The target is a bacterial amidohydrolase-related domain-containing protein.

Target sequence: MWKTAGDLGLIIELHIGSEYAAEASELASKYSEFTVLVDHMSEAKYGSGPEYCDVIRMSELENVYMKLSGLNHYADDAPFFESVAPFSRWVADAFGADRVVWGSGDPAIVDVHLEHWSEADRAKVKGDNLQKLLKF

Starting minibinder: QYFLEMYIVPVSEDVITKIEELIRRIVKNSKDKMTVEAEIIFDGNRLIIRLRMSKDSLKLAIEIIQEIAKIL

In silico complex, binder last:
């Protein structure tokens, strides 16, 4: 019969540098019924400065999710990457608990980076948000 | 490194075939302009399309999304 994008469950995952954030925002705005998931906090080391303000501004779009991931791209202090925590907190606070997902690795890292969030909000990041997106 | 992933659920065999043909055609037509690698995976219910591109171009991503929407 007829089909809509919502019936199809399309999710668009982007691994891009922050210099492309404005273009990604345009895509997400045009296709507001699709989910757009941005990887690795948009690789800030490629586009630090004004371009990263564009990444944070993407949080104004309800269909854009941020993946808290790629911490080893930012620092070497495994296993928790605490030196990155001020940055990941800024990103996570901008997007909010309903639109941040954990990328991979030990979920205890979420407890360190987002210690200022409730357990319920951290559970969203650890898996509940992605489970809802992928319908499993 | 830059890539596009798309997750399509649910999907029929007829739709899968059309999308595979589309992706192969787009990758072939793009290879003179950039390195494009495509992986298409069906896991029983979901079609996963993964594109890795040596150039970051959301215009190609937009084209692919638009053509897939016409098929679906």
């Amino acid at each position: 019969m007829w089909k809509t994008a919502g019936d199809l469950g399309l999710i668009i995952e982007l691994h891009i540098g922050s210099e492309y954030a404005a273009e990604a925002s345009e895509l997400a705005s045009k296709y507001s019924e699709f989910t757009v998931l941005v990887d690795h906090m948009s690789e800030a080391k490629y586009g630090s400065g004004p371009e990263y303000c564009d990444v944070i501004r993407m949080s104004e779009l309800e269909n854009v999710y941020m993946k808290l991931s790629g911490l080893n791209h930012y620092a070497d202090d495994a296993p928790f990457f605490e030196s990155v925590a001020p940055f990941s907190r800024w990103v996570a606070d901008a997007f909010g608990a309903d639109r941040v997902v954990w990328g991979s690795g030990d979920p205890a890292i979420v407890d360190v980076h987002l210690e200022h969030w409730s357990e319920a909000d951290r559970a969203k990041v650890k898996g509940d948000n992605l489970q809802k997106l992928l319908k499993f | 490194q830059y890539f596009l992933e798309m997750y399509i659920v649910p999907v029929s065999e007829d739709v899968i075939t059309k999308i595979e043909e589309l992706i192969r055609r787009i990758v072939k037509n793009s290879k003179d302009k950039m390195t494009v690698e495509a992986e298409i995976i069906f896991d029983g219910n979901r079609l996963i399309i993964r594109l890795r591109m040596s150039k970051d171009s959301l215009k190609l991503a937009i084209e692919i999304i638009q053509e897939i929407a016409k098929i679906l």

All structures and binding effects here are computed, not measured.

## Trial 1: Two new charges

The binder changes Tyr7→Arg/Leu58→Glu come out behind in the prediction. They add charges to the first strand and a loop, respectively. Neither version docks in a reliable position, so contacts cannot explain the result. The starting design remains the template, the best design so far, on which the next trial builds.

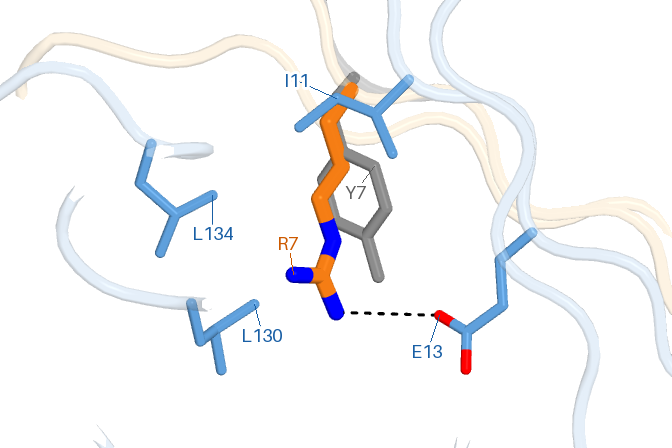
Tyr7→Arg near target Ile11, Glu13 and Leu134, with the old side chain gray, the new one orange and target residues blue. Each close-up shows one of several predicted models, with close polar atoms joined by dashes; the text goes by what most predictions agree on, which may be fewer bonds.

## Trial 2: A longer acid in the loop

Asp56→Glu is predicted to be neutral. This loop side chain grows by one carbon and keeps its charge, and the binder's placement stays uncertain. The template is unchanged.

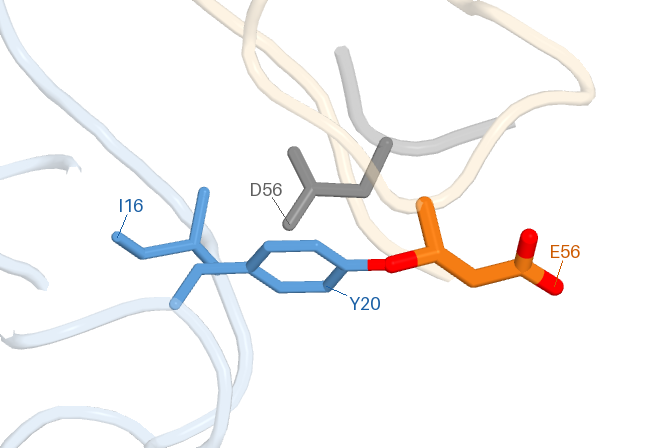
Asp56→Glu with target Ile16 and Tyr20.

## Trial 3: Neighbors in the second helix

With Ile65→Val/Gln66→Lys, the modelled interaction stays about the same. Trimming one helix side chain and charging the next yields no dependable binding arrangement, and the pair is dropped.

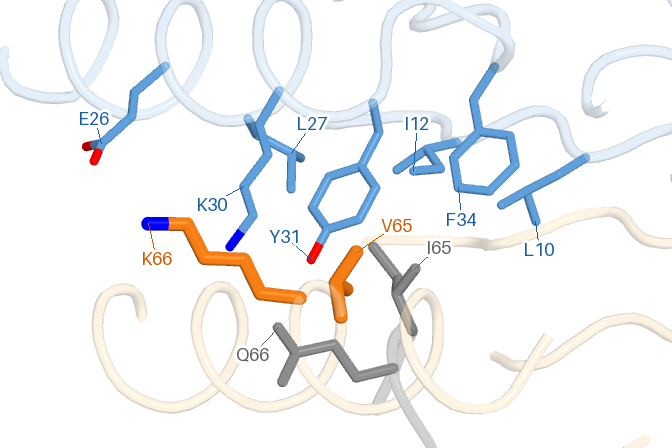
Ile65→Val/Gln66→Lys with target Ile12, Leu27, Lys30, Tyr31 and Phe34.

## Trial 4: Like for like

Lys59→Arg/Leu72→Met comes out roughly level in the prediction. The second helix keeps a positive charge and the chain's end stays hydrophobic. The model still cannot place the binder reliably, so the template stands.

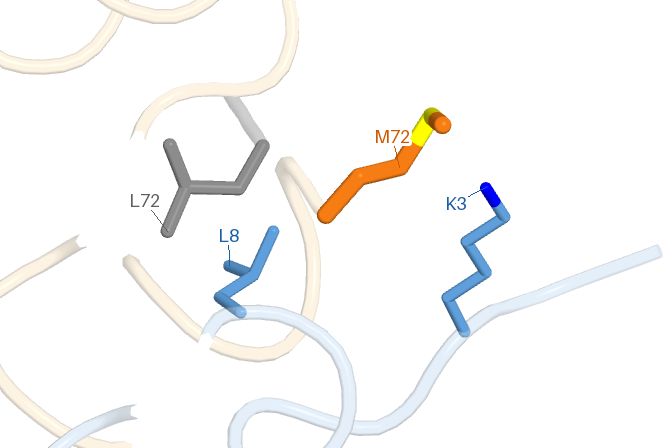
Leu72→Met with target Lys3 and Leu8.

## Trial 5: Rings on the first strand

Tyr7→His/Val9→Phe is predicted to improve binding. A defined interface now appears: binder His7 makes a backbone-to-backbone hydrogen bond with target Ile11, and binder Phe9 does the same with target Gly9. The phenyl ring also rests against target Gly9, Ile11 and Leu134.

The binder's first strand thus pairs with a target strand, as in a β-sheet. Most residues can supply those backbone bonds, so the new side chains probably help by settling the alignment, perhaps as the ring covers the space beside the glycine. Neither can be credited alone, and both enter the template.

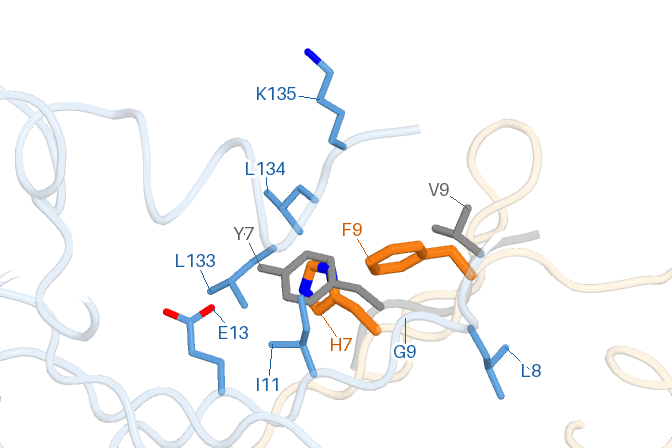
Tyr7→His/Val9→Phe with target Gly9, Ile11, Glu13 and Leu134.

## Trial 6: Histidine in the loop

Lys55→His makes the design more likely to bind, by the model. Both residues form a backbone hydrogen bond to target Tyr20, though only lysine lies against it. Nearby, binder Leu58 gains a backbone hydrogen bond to target Glu23, while some packing elsewhere disappears, including that of binder Phe9 on target Leu134. The benefit may therefore be indirect, through how the loop sits. His55 is carried forward.

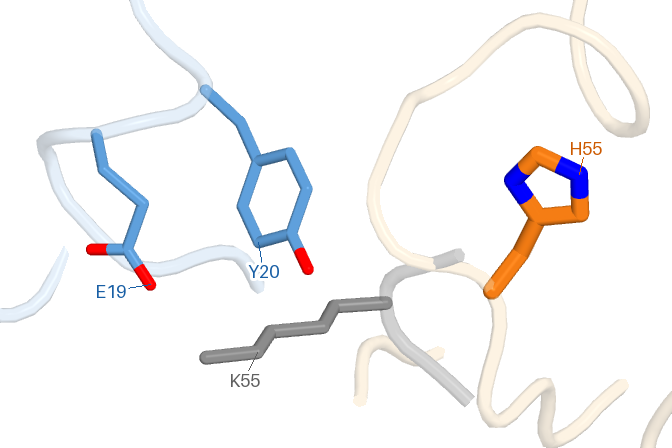
Lys55→His with target Glu19 and Tyr20.

## Trial 7: One aromatic out, another in

Phe9→Leu/Asp56→Trp is predicted to be deleterious. Binder Leu9 touches target Leu8 and Gly9, but lacks phenylalanine's backbone bond to Gly9 and its packing against Ile11 and Lys135. In the loop, where Asp56 only grazes target Tyr20, tryptophan spreads over target Leu14, Ile16, Tyr20 and Leu27 and hydrogen-bonds to Glu23.

Meanwhile, binder His55 and Leu58 lose their hold on Tyr20. The new contacts apparently do not make up for disturbing the strand and loop, and the template stays as it is.

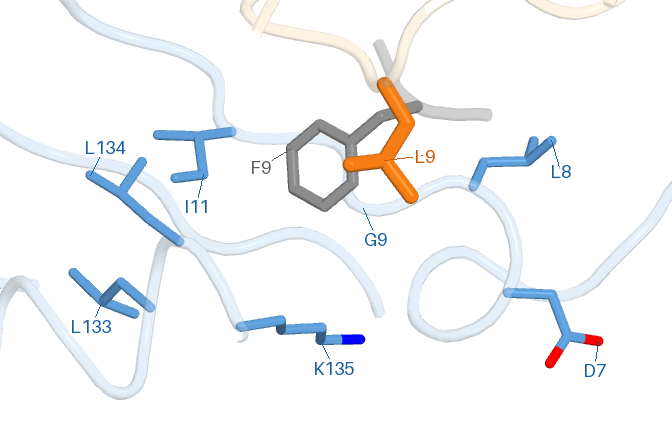
Phe9→Leu with target Leu8, Gly9, Ile11 and Lys135.

## Trial 8: Trading polarity

The modelled interaction gets much weaker with Gln1→Met/Leu58→Asn. Binder Leu58 nestles against Tyr20, Glu23 and Ala24 on a target helix, whereas asparagine reaches only Glu23, with which it hydrogen-bonds. At the binder's tip, glutamine's faint touch on Tyr20 gives way to a methionine with no lasting contact.

Binder Tyr2 also leaves target Ile16, and His55 loses its bond to Tyr20. Removing leucine's hydrophobic cover is a plausible cause, though it is not tested alone. Neither change is kept.

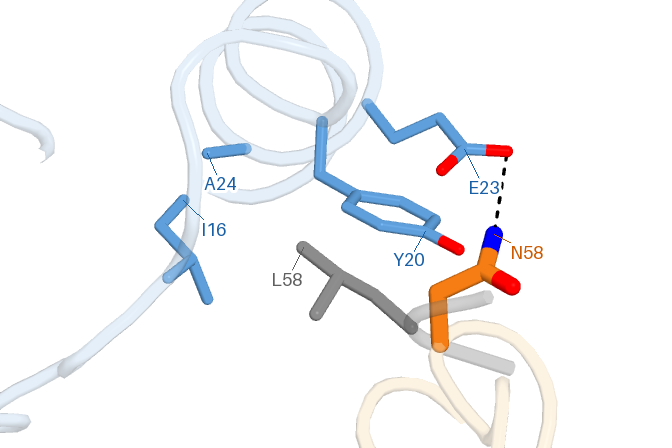
Leu58→Asn with target Ile16, Tyr20, Glu23 and Ala24.

## Trial 9: An acid on the strand, a valine on the helix

Phe3→Glu/Ile65→Val comes out ahead in the prediction. Binder Glu3 gives up the ring's packing against target His15 but retains the backbone pairing, suggesting that the ring is dispensable. Binder Val65 meets the same target residues as isoleucine: Ile12, Leu27, Tyr31 and Phe34.

The gains lie elsewhere. Binder Gln1 and Gln66 form hydrogen bonds to target Tyr20 and Lys30, respectively, and binder Ala69 meets Phe34. A smaller residue may let the helix settle differently, but the two changes cannot be separated. Both join the template.

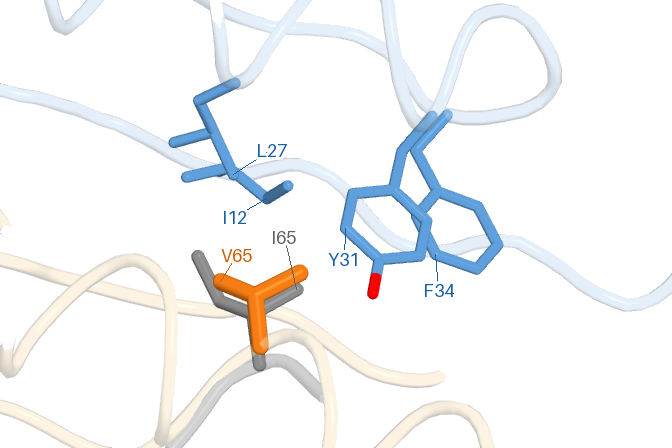
Ile65→Val with target Ile12, Leu27, Tyr31 and Phe34.

## Trial 10: Lysine at position 2

Tyr2→Lys is predicted to impair binding severely. On the binder's first strand, tyrosine covers both target Ile16 and Tyr20, while lysine keeps only Tyr20. The backbone hydrogen bonds from binder Gln1, His55 and Leu58 to the target helix also vanish, despite extra packing along the binder's second helix. A broad, rigid ring probably organizes this corner in a way that a flexible, charged chain cannot. Tyr2 stays.

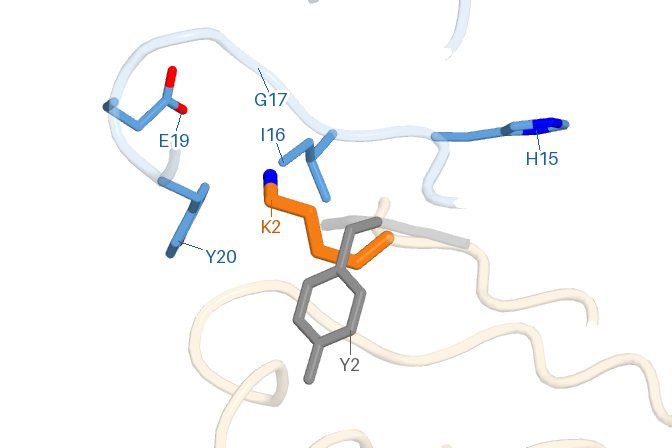
Tyr2→Lys with target His15, Ile16 and Tyr20.

## Trial 11: Leucine and aspartate

With Met6→Leu/Ile62→Asp, the modelled interaction gets stronger. On the strand, Leu6 sits against target Leu10 and Ile12, just as methionine does. On the second helix, Asp62 trades isoleucine's contact with target Leu27 for a salt bridge to Lys30, hydrogen bonding to Tyr31 and packing against both.

Binder His7 also gains packing on target Ile11 and a hydrogen bond to Glu13, although Val65 leaves Leu27 and Phe34. An acid suits the neighboring lysine and tyrosine, which may explain the gain, but Leu6 could contribute too. This pair goes into the template.

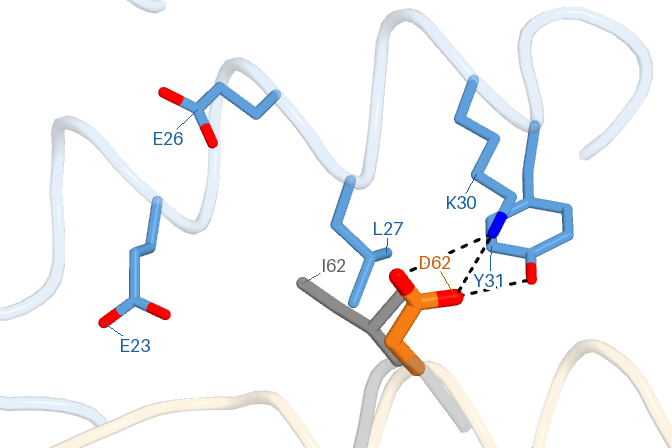
Ile62→Asp with target Leu27, Lys30 and Tyr31.

## Trial 12: Moving a histidine

His7→Thr/Leu58→His leaves the design far less likely to bind, by the model. In the template, His7 engages target Ile11 and Glu13, and Leu58 covers target Tyr20, Glu23 and Ala24. With both replaced, the binder has no reliable placement at all. It may have lost its footing on the target's strand, its helix or both. The changes are discarded.

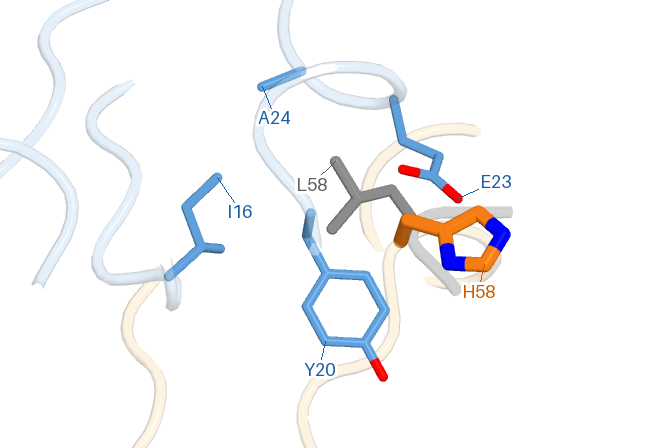
Leu58→His with target Ile16, Tyr20, Glu23 and Ala24.

## Trial 13: Larger side chains at 6 and 62

Leu6→Phe/Asp62→Glu falls far behind in the prediction. Binder Phe6 keeps leucine's partners, target Leu10 and Ile12. Binder Glu62 preserves the salt bridge to target Lys30 and lies against Leu27 and Tyr31, but loses aspartate's hydrogen bonding to Tyr31.

Along the strand, His7 and Phe9 stop packing against target Ile11 and Gly9, respectively, and binder Arg46 loses its bond to the backbone of target Leu134. The added bulk may spoil the fit even with the charge preserved. The template holds.

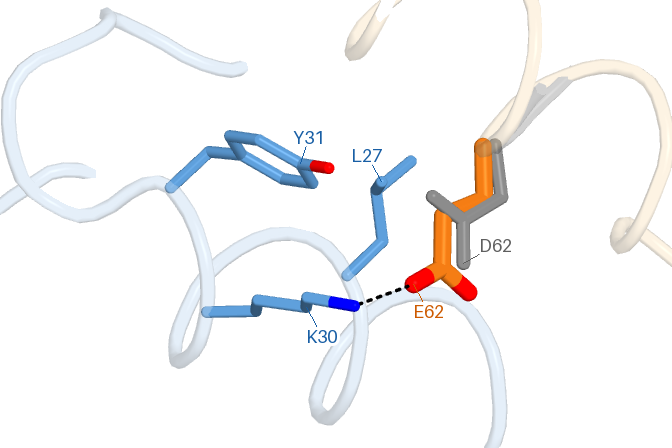
Asp62→Glu with target Leu27, Lys30 and Tyr31.

## Trial 14: A ring and a hydroxyl

Leu4→Phe/Phe9→Tyr is predicted to impair binding. Binder Leu4 only skims target Ile12, Glu13 and Leu14, and phenylalanine makes fuller contact with Leu14. Binder Tyr9 retains the backbone bond to target Gly9, but its packing moves from Gly9, Ile11 and Lys135 to Phe136. Binder His7 also stops resting on Ile11. Uncovering that hydrophobic residue may outweigh the new packing, and neither change is adopted.

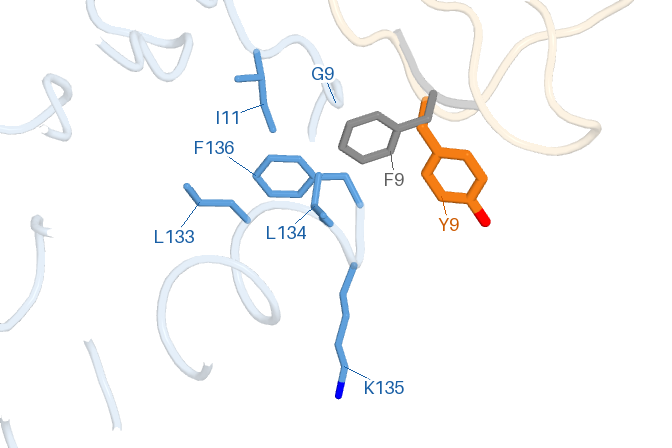
Phe9→Tyr with target Gly9, Ile11, Lys135 and Phe136.

## Trial 15: Tyrosine in the loop

Ser57→Tyr weakens the modelled interaction. Serine makes only glancing contact with target Tyr20 and Glu23, while tyrosine reaches Ile16. However, binder Gln1 and His55 lose their backbone hydrogen bonds to Tyr20, as does Leu58 to Glu23. Accommodating the ring seems to shift the binder away from these bonds, so Ser57 remains.

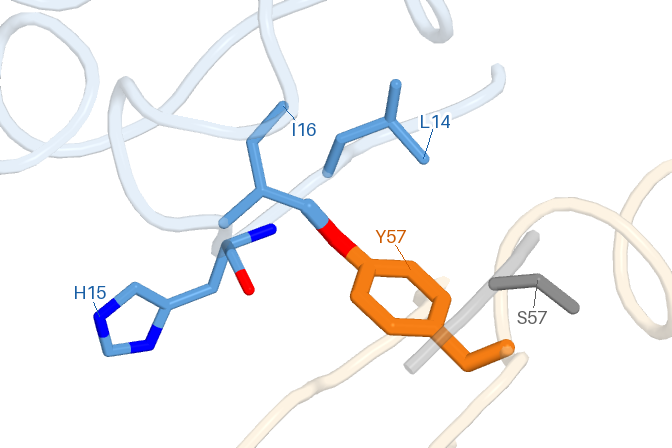
Ser57→Tyr with target Leu14, His15 and Ile16, the old binder overlaid on the new pose.

## Trial 16: Phenylalanine alone at position 6

On its own, Leu6→Phe is predicted to be deleterious. Either side chain contacts target Leu10 and Ile12. Some contacts form elsewhere, but binder Arg46 and Gln66 lose their hydrogen bonds to target Leu134 and Tyr31, respectively, so the ring may be too bulky here. The larger drop in trial 13 suggests that Glu62 carries its own cost alongside Phe6. The template keeps Leu6.

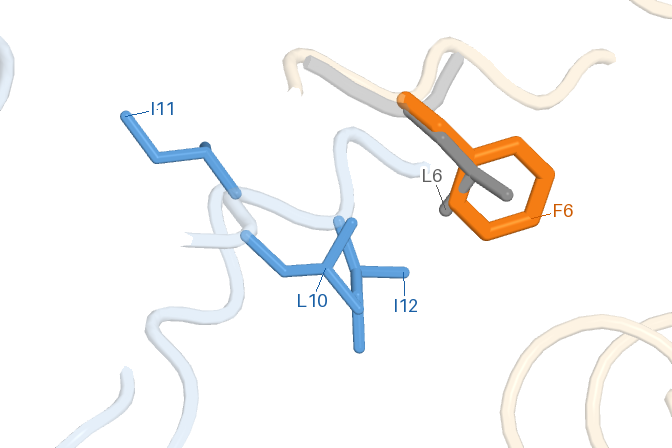
Leu6→Phe with target Leu10, Ile11 and Ile12.

## The resulting design

The best design is the template from trial 11, which comes out far ahead of the start in the prediction and has a confidently modelled interface. It carries Phe3→Glu/Met6→Leu/Tyr7→His/Val9→Phe/Lys55→His/Ile62→Asp/Ile65→Val.

Final sequence: QYELELHIFPVSEDVITKIEELIRRIVKNSKDKMTVEAEIIFDGNRLIIRLRMSHDSLKLADEIVQEIAKIL

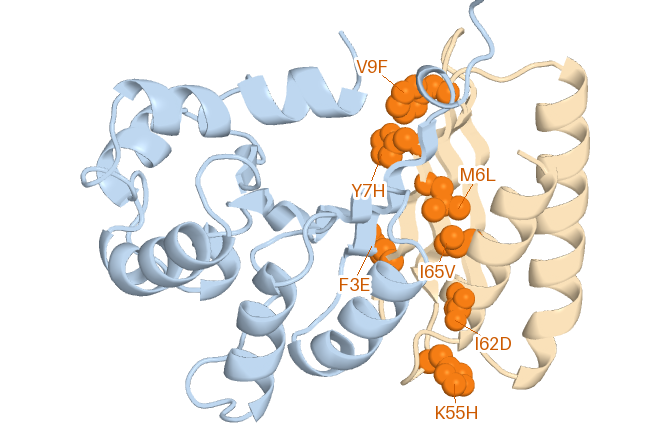
The final complex, with the target pale blue, the binder pale orange and side chains that differ from the start as orange spheres.

## What this target wants

The predictions favor a binder strand whose backbone at positions 3, 5, 7 and 9 pairs with target His15, Glu13, Ile11 and Gly9. Along it, they favor tyrosine at 2 over target Ile16 and Tyr20, leucine at 6 against Leu10 and Ile12, and histidine at 7 and phenylalanine at 9 around Ile11.

Facing the target helix, the preferred binder loop has histidine at 55, a small residue at 57 and hydrophobic leucine at 58. The second helix does best with a short acid at 62 for target Lys30 and Tyr31, and a compact hydrophobic residue at 65. Several of these preferences rest on paired changes and are less certain.

The predictions argue against lysine at 2, polar replacements at 58, swapping out Phe9, lengthening the acid at 62, and large rings at 6 or 57. Above all, they discourage adding packing at the expense of the backbone hydrogen bonds made by the strand and loop.